Client: Which surface of the target, thioredoxin from Paracandidimonas soli, does this 69-residue minibinder cover?

Target: MPFFDATERTDRLSLHLTQHPGSPIVACYCAAWCNTCAGYRKDFERLSQDWPDHAFVWIDIEERPELLGDEDIENFPTLLLQNADKTLFFGILQPHIQHLQGLLQRGEALAPVSSAPRLRDWLSEA

Starting binder: PIFEPLTKKEIEELRNPDERWFRKKANKALDELEAEGKEINVKTIREKFEDSNALLEMFDKFLAEVRSQ

Computed backbone of the complex, before any changes:
């Protein structure tokens, strides 16, 4: 399954990335109390089926703030796109799934980001 | 209505919500308003949250809860 909810557990995601070290991470930072997040999650899960080589990760920052690290989020949804080597995107998207689909279609053509959560490192070392 | 000040009790509750991310943002907004010498009311708090529909949503829920008691 390309979709992982990191709220309750991260061990299956960490194992998946160990077994598939080239898989990009597509993470969405949200909160359960946010109505926009509830609708977006359904579209995010659906989109993951079109990108089986990517690990789609849902992160509730009220429950798992350590997965955001020292970064500060101002609104939801906030997306993180990381390949094995670098962060390709970290920022707020409008809650319309076509914006994320567009980012994924551009892939590694995206400019590197200077500051972002070290999610892949966290998952490799936890 | 939007210029109505928050009571001391309402401000105390706003500093201590259960939601950790919201609590961080609410305390930052209150600290900034105090440092700026501004009145703490619905308008001034919403101005601090104006770029975040998530914060506006949570603040509106907060007001509905504390003022329904």
């Amino acid at each position: 399954m390309p979709f992982f909810d990191a709220t309750e557990r991260t061990d299956r995601l960490s194992l998946h990335l160990t077994q598939h070290p080239g898989s990009p991470i597509v993470a969405c930072y949200c909160a359960a109390w946010c109505n926009t997040c509830a609708g977006y999650r359904k579209d995010f899960e659906r989109l993951s089926q079109d990108w089986p080589d990517h690990a789609f990760v849902w992160i509730d920052i009220e429950e798992r703030p350590e997965l955001l690290g020292d970064e500060d989020i101002e609104n939801f949804p906030t997306l993180l796109l990381q390949n094995a080597d670098k962060t390709l995107f970290f920022g707020i998207l409008q809650p319309h799934i076509q914006h994320l689909q567009g980012l994924l279609q551009r892939g590694e053509a995206l400019a590197p980001v200077s500051s972002a959560p070290r999610l892949r490192d966290w998952l490799s070392e936890a | 209505p939007i210029f109505e000040p928050l009571t001391k009790k309402e401000i105390e509750e706003l500093r201590n919500p259960d939601e950790r991310w919201f609590r961080k943002k609410a305390n930052k907004a209150l600290d900034e308003l105090e440092a700026e010498g501004k009145e703490i009311n619905v308008k001034t708090i919403r101005e601090k949250f104006e770029d975040s529909n998530a914060l506006l949503e949570m603040f509106d829920k907060f007001l509905a809860e504390v003022r329904s008691q």

Consultant: Mostly loops, in three stretches of the target: W33 to T36, I61 to P65, and D72 to F76. They offer aromatic side chains, acidic side chains and exposed backbone. The binder meets them with helices 2 and 4 and the adjoining loops. All structures and outcomes here are computational predictions, not experimental measurements.

Client: What does E57I do in the binder's helix 4?

Consultant: It ranks far worse than the parent, meaning the best design so far. E57 lies against target N35 and hydrogen bonds to its backbone and side chain. Isoleucine can form neither bond, which may be why the variant has no reliable placement on the target.

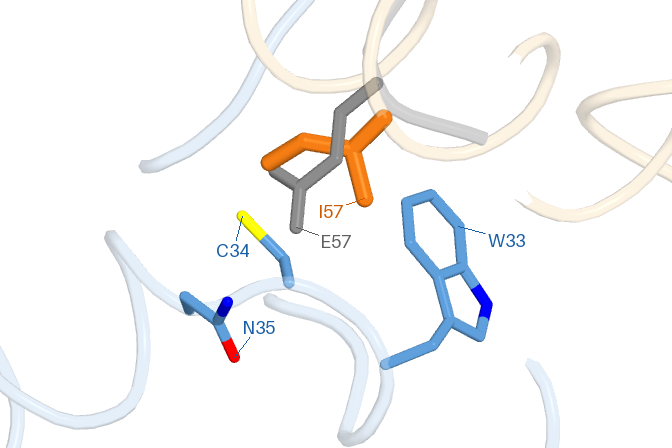
E57I beside target W33, C34 and N35, with the old side chain in gray, the new one in orange and target residues in blue. Dashes in these pictures mark polar contacts in a single prediction; a bond that most other predictions lack is treated as absent in the text.

Client: And K25H, in helix 2?

Consultant: This is computed to be strongly unfavorable. K25 forms salt bridges with target D72 and E74 and a hydrogen bond to the backbone of target I73. With histidine, the binding geometry is uncertain. Being shorter and mostly neutral, it probably lacks both the reach and the charge for this acidic loop.

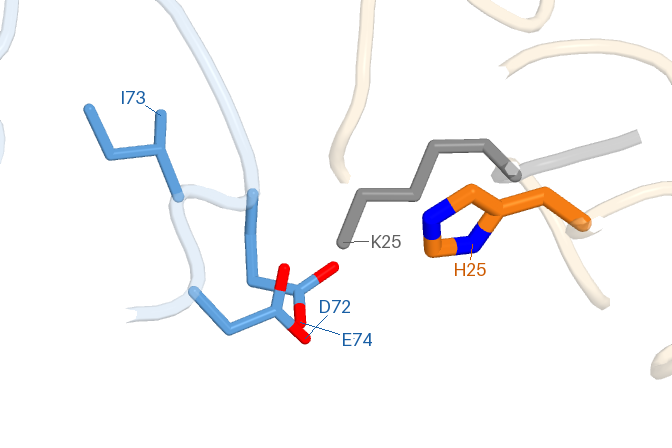
K25H, with the variant overlaid on the parent's pose, near target D72, I73 and E74.

Client: How about A54K, in helix 4?

Consultant: The variant is expected to be a much weaker binder. A54 nestles against target W33 and F76 while its backbone hydrogen bonds to target N75. No dependable complex emerges with lysine, suggesting that a long, charged side chain fits poorly beside those rings.

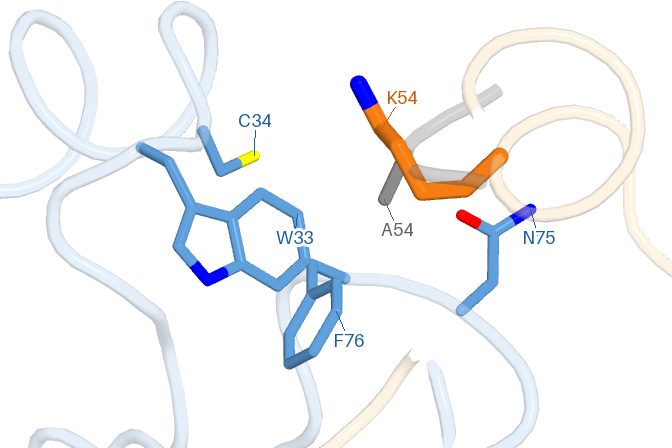
A54K with target W33, C34, N75 and F76.

Client: What happens with K61E, further along that helix?

Consultant: It ranks worse. K61 donates a hydrogen bond to the backbone of target W33, and glutamate cannot serve as that donor. This is a plausible cause, though the variant's position is too uncertain to assign new contacts.

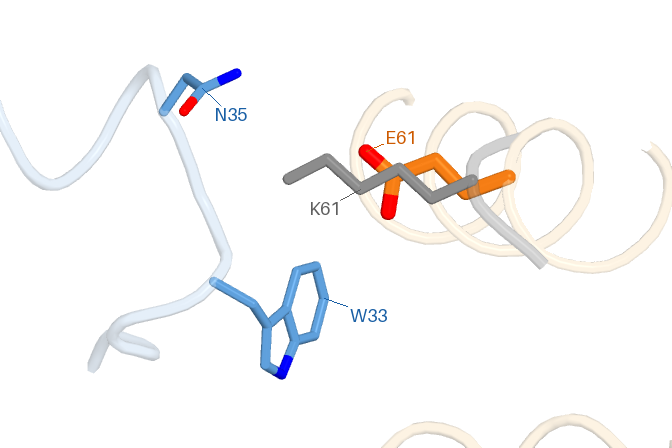
K61E with target W33 and N35.

Client: What about tryptophan at binder position 57, E57W?

Consultant: That mutation is computed to be highly unfavorable. Glutamate's hydrogen bonds to target N35 have no clear replacement, since the model cannot place the variant with confidence. A large ring seems no better suited to this polar spot than isoleucine.

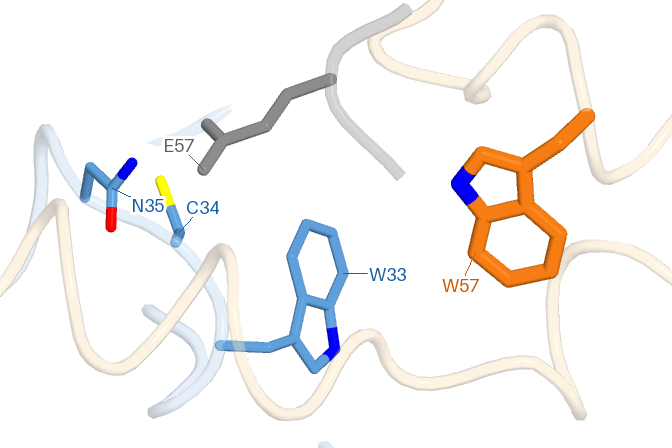
E57W, superimposed on the parent's pose, near target W33, C34 and N35.

Client: And S52L, in the loop before helix 4?

Consultant: It ranks far worse. S52 sits against target N75, hydrogen bonding to it and to the backbone of target E74. Leucine removes the hydroxyl and adds bulk, and either change could explain why no trustworthy arrangement is found.

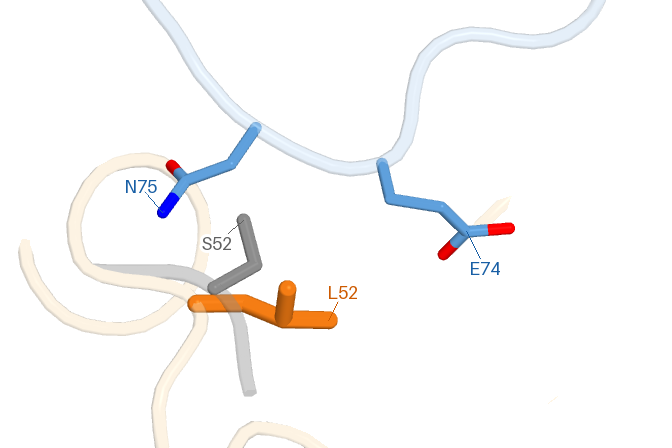
S52L with target E74 and N75.

Client: What does E19K do in the loop before helix 2?

Consultant: The ranking is essentially unchanged, so the starting design remains the parent. Glutamate and lysine both rest against target W33 and E62. That contact may depend more on their hydrocarbon stems than on their charged tips.

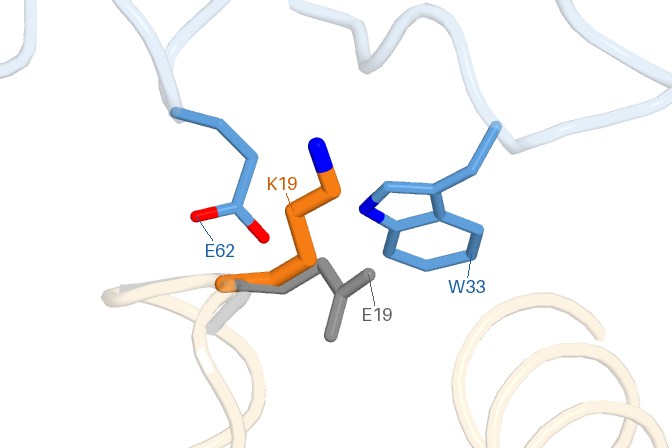
E19K with target W33 and E62.

Client: How does D51N fare, in the loop leading to helix 4?

Consultant: It is computed to be favorable, and this variant becomes the parent. Both aspartate and asparagine only graze target N75, so the contacts do not explain the gain. Removing a negative charge near an acidic surface is one possible reason.

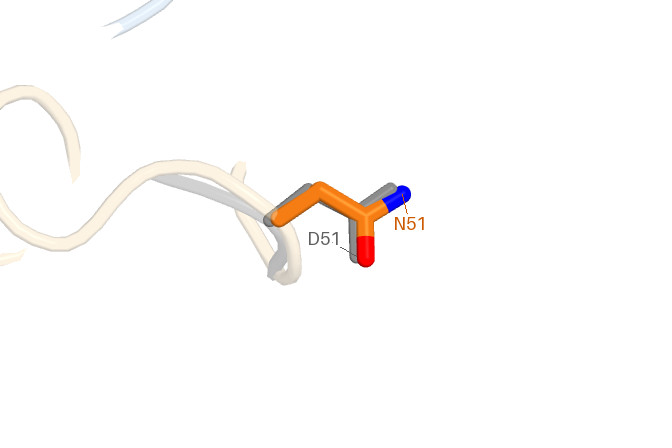
D51N, with no target residue close enough to be drawn.

Client: And M58L, in helix 4?

Consultant: A weaker binder is expected. Leucine touches target W33 just as methionine does, but contacts elsewhere disappear. Binder E19 no longer lies against target E62, binder R20 loses its hydrogen bond to the backbone of target E63, and the backbone of binder F22 loses its bond to target E62. The branched side chain may shift how the whole binder sits.

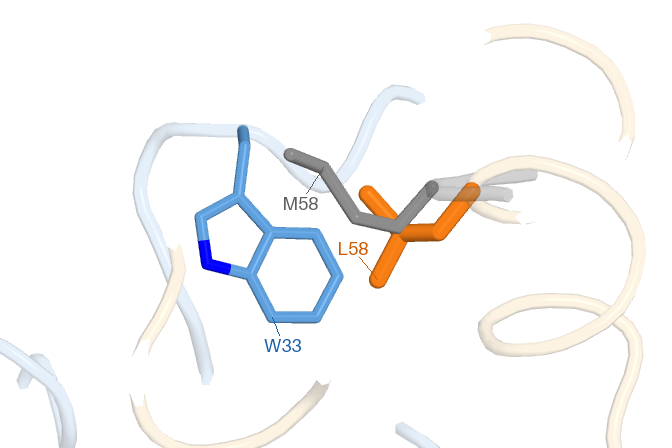
M58L with target W33.

Client: What about N53H, at the start of helix 4?

Consultant: It ranks better and joins D51N in the parent. N53 only brushes target N75. Histidine settles against target T36 and N75 and hydrogen bonds to N75 and the backbone of target F76, while its own backbone also bonds to N75. The ring likely helps by covering more surface while offering polar atoms to this loop.

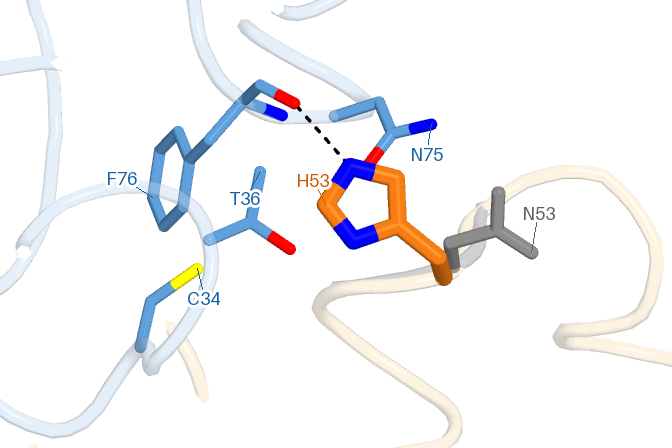
N53H with target C34, T36, N75 and F76.

Client: How does M58K compare with that parent?

Consultant: The variant is expected to be a stronger binder, and the mutation is carried forward. Lysine lies against target W33, as methionine does, so the contacts alone give no reason. Both are unbranched, unlike leucine, and may follow the ring more easily. Lysine also adds a positive charge, which could suit the aromatic face or the generally acidic site.

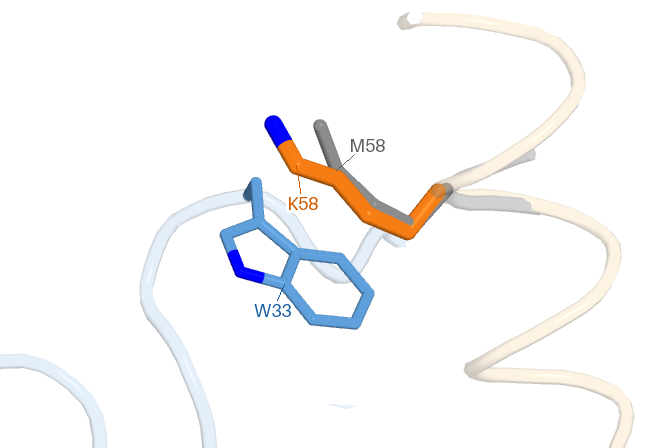
M58K with target W33.

Client: What does E57D do?

Consultant: It is computed to be unfavorable. In the current parent, E57 touches target C34 and N35 and hydrogen bonds to the backbone and side chain of N35. Aspartate keeps the charge but holds no consistent contact, presumably because it is one carbon too short.

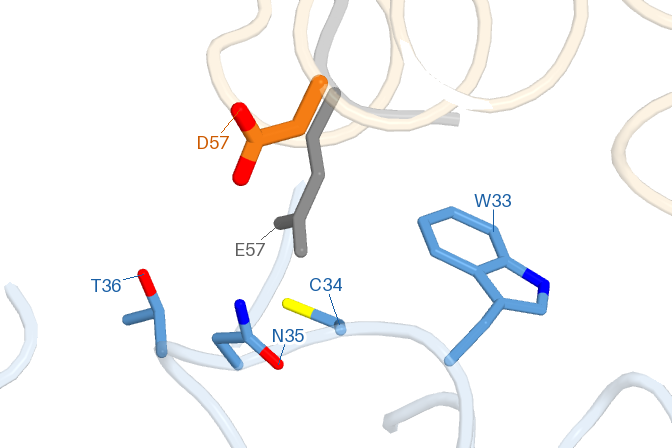
E57D with target W33, C34, N35 and T36.

Client: And L55H, also in helix 4?

Consultant: This variant ranks far worse. Leucine hardly reaches target E74, whereas histidine makes fuller contact with it, so the interface contacts do not account for the drop. Leucine may instead be supporting the binder's own fold.

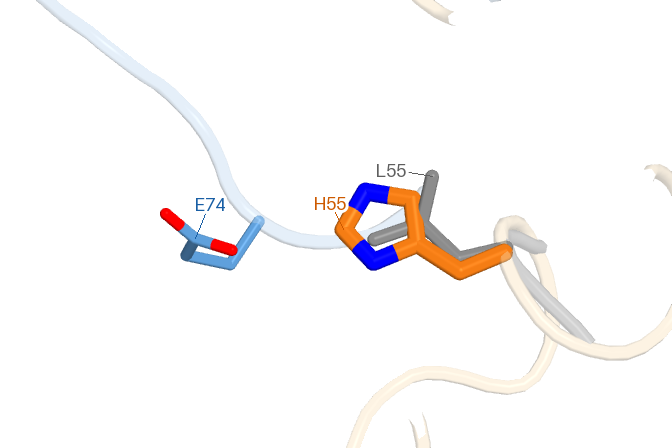
L55H with target E74.

Client: What about arginine at binder position 19, E19R?

Consultant: It is expected to be a weaker binder. In this parent, E19 touches only target E62. Arginine keeps that contact, reaches target W33 and forms a salt bridge with target E63, none of which explains the loss. Since lysine makes little difference in the starting design, arginine's bulkier tip is a likelier cause than positive charge alone, although the parents differ.

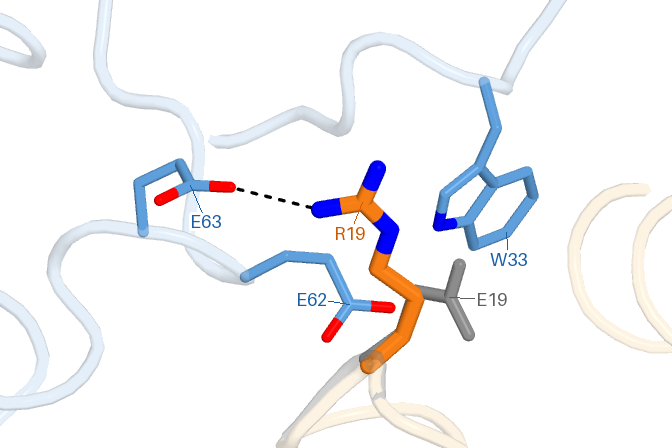
E19R with target W33, E62 and E63.

Client: How does E57H fare?

Consultant: The mutation is computed to be very unfavorable. Histidine sustains none of glutamate's contacts with target C34 and N35, and binder K61 also loses its hydrogen bond to the backbone of target W33. E57, one helical turn from K61, may help hold that lysine in place.

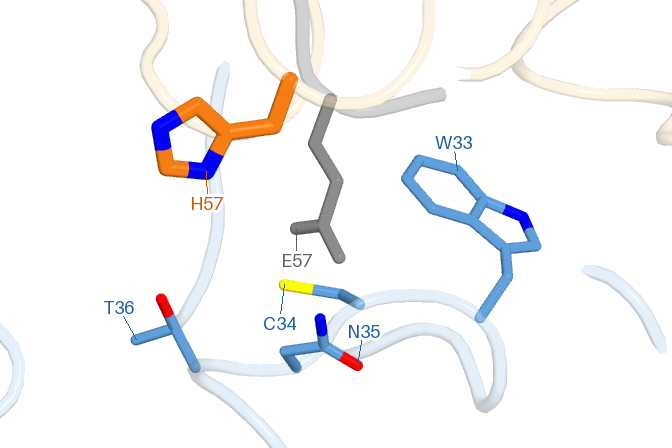
E57H with target W33, C34, N35 and T36.

Client: And K61A?

Consultant: It ranks worse. Here K61 hydrogen bonds to target N35 as well as the backbone of target W33, while alanine makes no lasting contact. Together with K61E, this suggests that the position needs a long hydrogen bond donor.

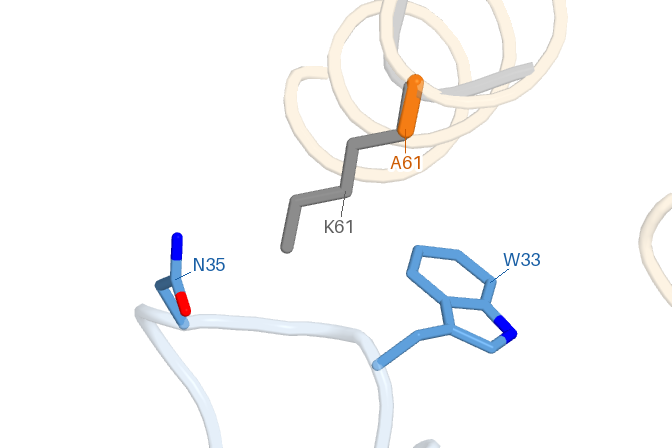
K61A with target W33 and N35.

Client: Which design is best overall?

Consultant: The one carrying D51N, N53H and M58K. It ranks far better than the start, and its interface is predicted with confidence.

Final binder: PIFEPLTKKEIEELRNPDERWFRKKANKALDELEAEGKEINVKTIREKFENSHALLEKFDKFLAEVRSQ

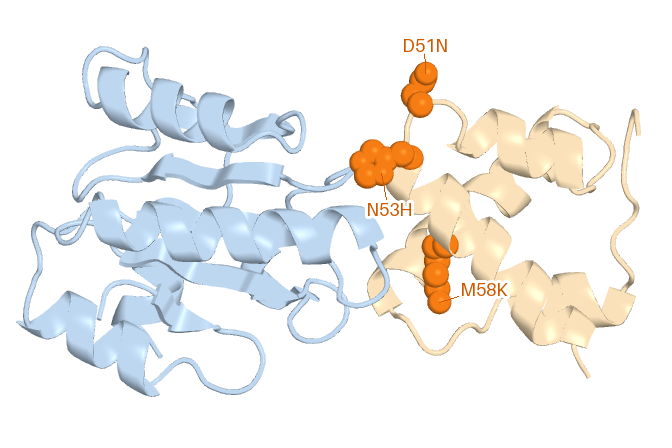
The whole final complex, with the target in pale blue, the binder in pale orange and the side chains that differ from the start as orange spheres.

Client: So what does this target want from a binder?

Consultant: The predictions favor polar side chains that reach the target's loop backbone, arranged around close contact with its W33 and F76. On binder helix 2, that means a long, positive K25 for target D72 and E74. Binder W21 lies among target W33, I61, I73, E74 and F76, and binder R20, W21 and F22 hydrogen bond to target E62. Those three are never mutated, so their importance is inferred from contacts alone.

In and just before binder helix 4, the predictions favor neutral asparagine over aspartate at 51, a small hydroxyl at 52, histidine at 53 for target T36, N75 and F76, and a small residue at 54. They prefer leucine to histidine at 55, glutamate at 57 for target N35, and lysines at 58 and 61 for the ring and backbone of target W33.

They disfavor histidine at binder position 25, bulk at 52 or 54, leucine at 58, loss of the donor at 61, and every replacement tried at 57, even aspartate. Binder position 19 appears to tolerate lysine better than arginine. As E19R and L55H show, added contact alone does not make a stronger predicted binder.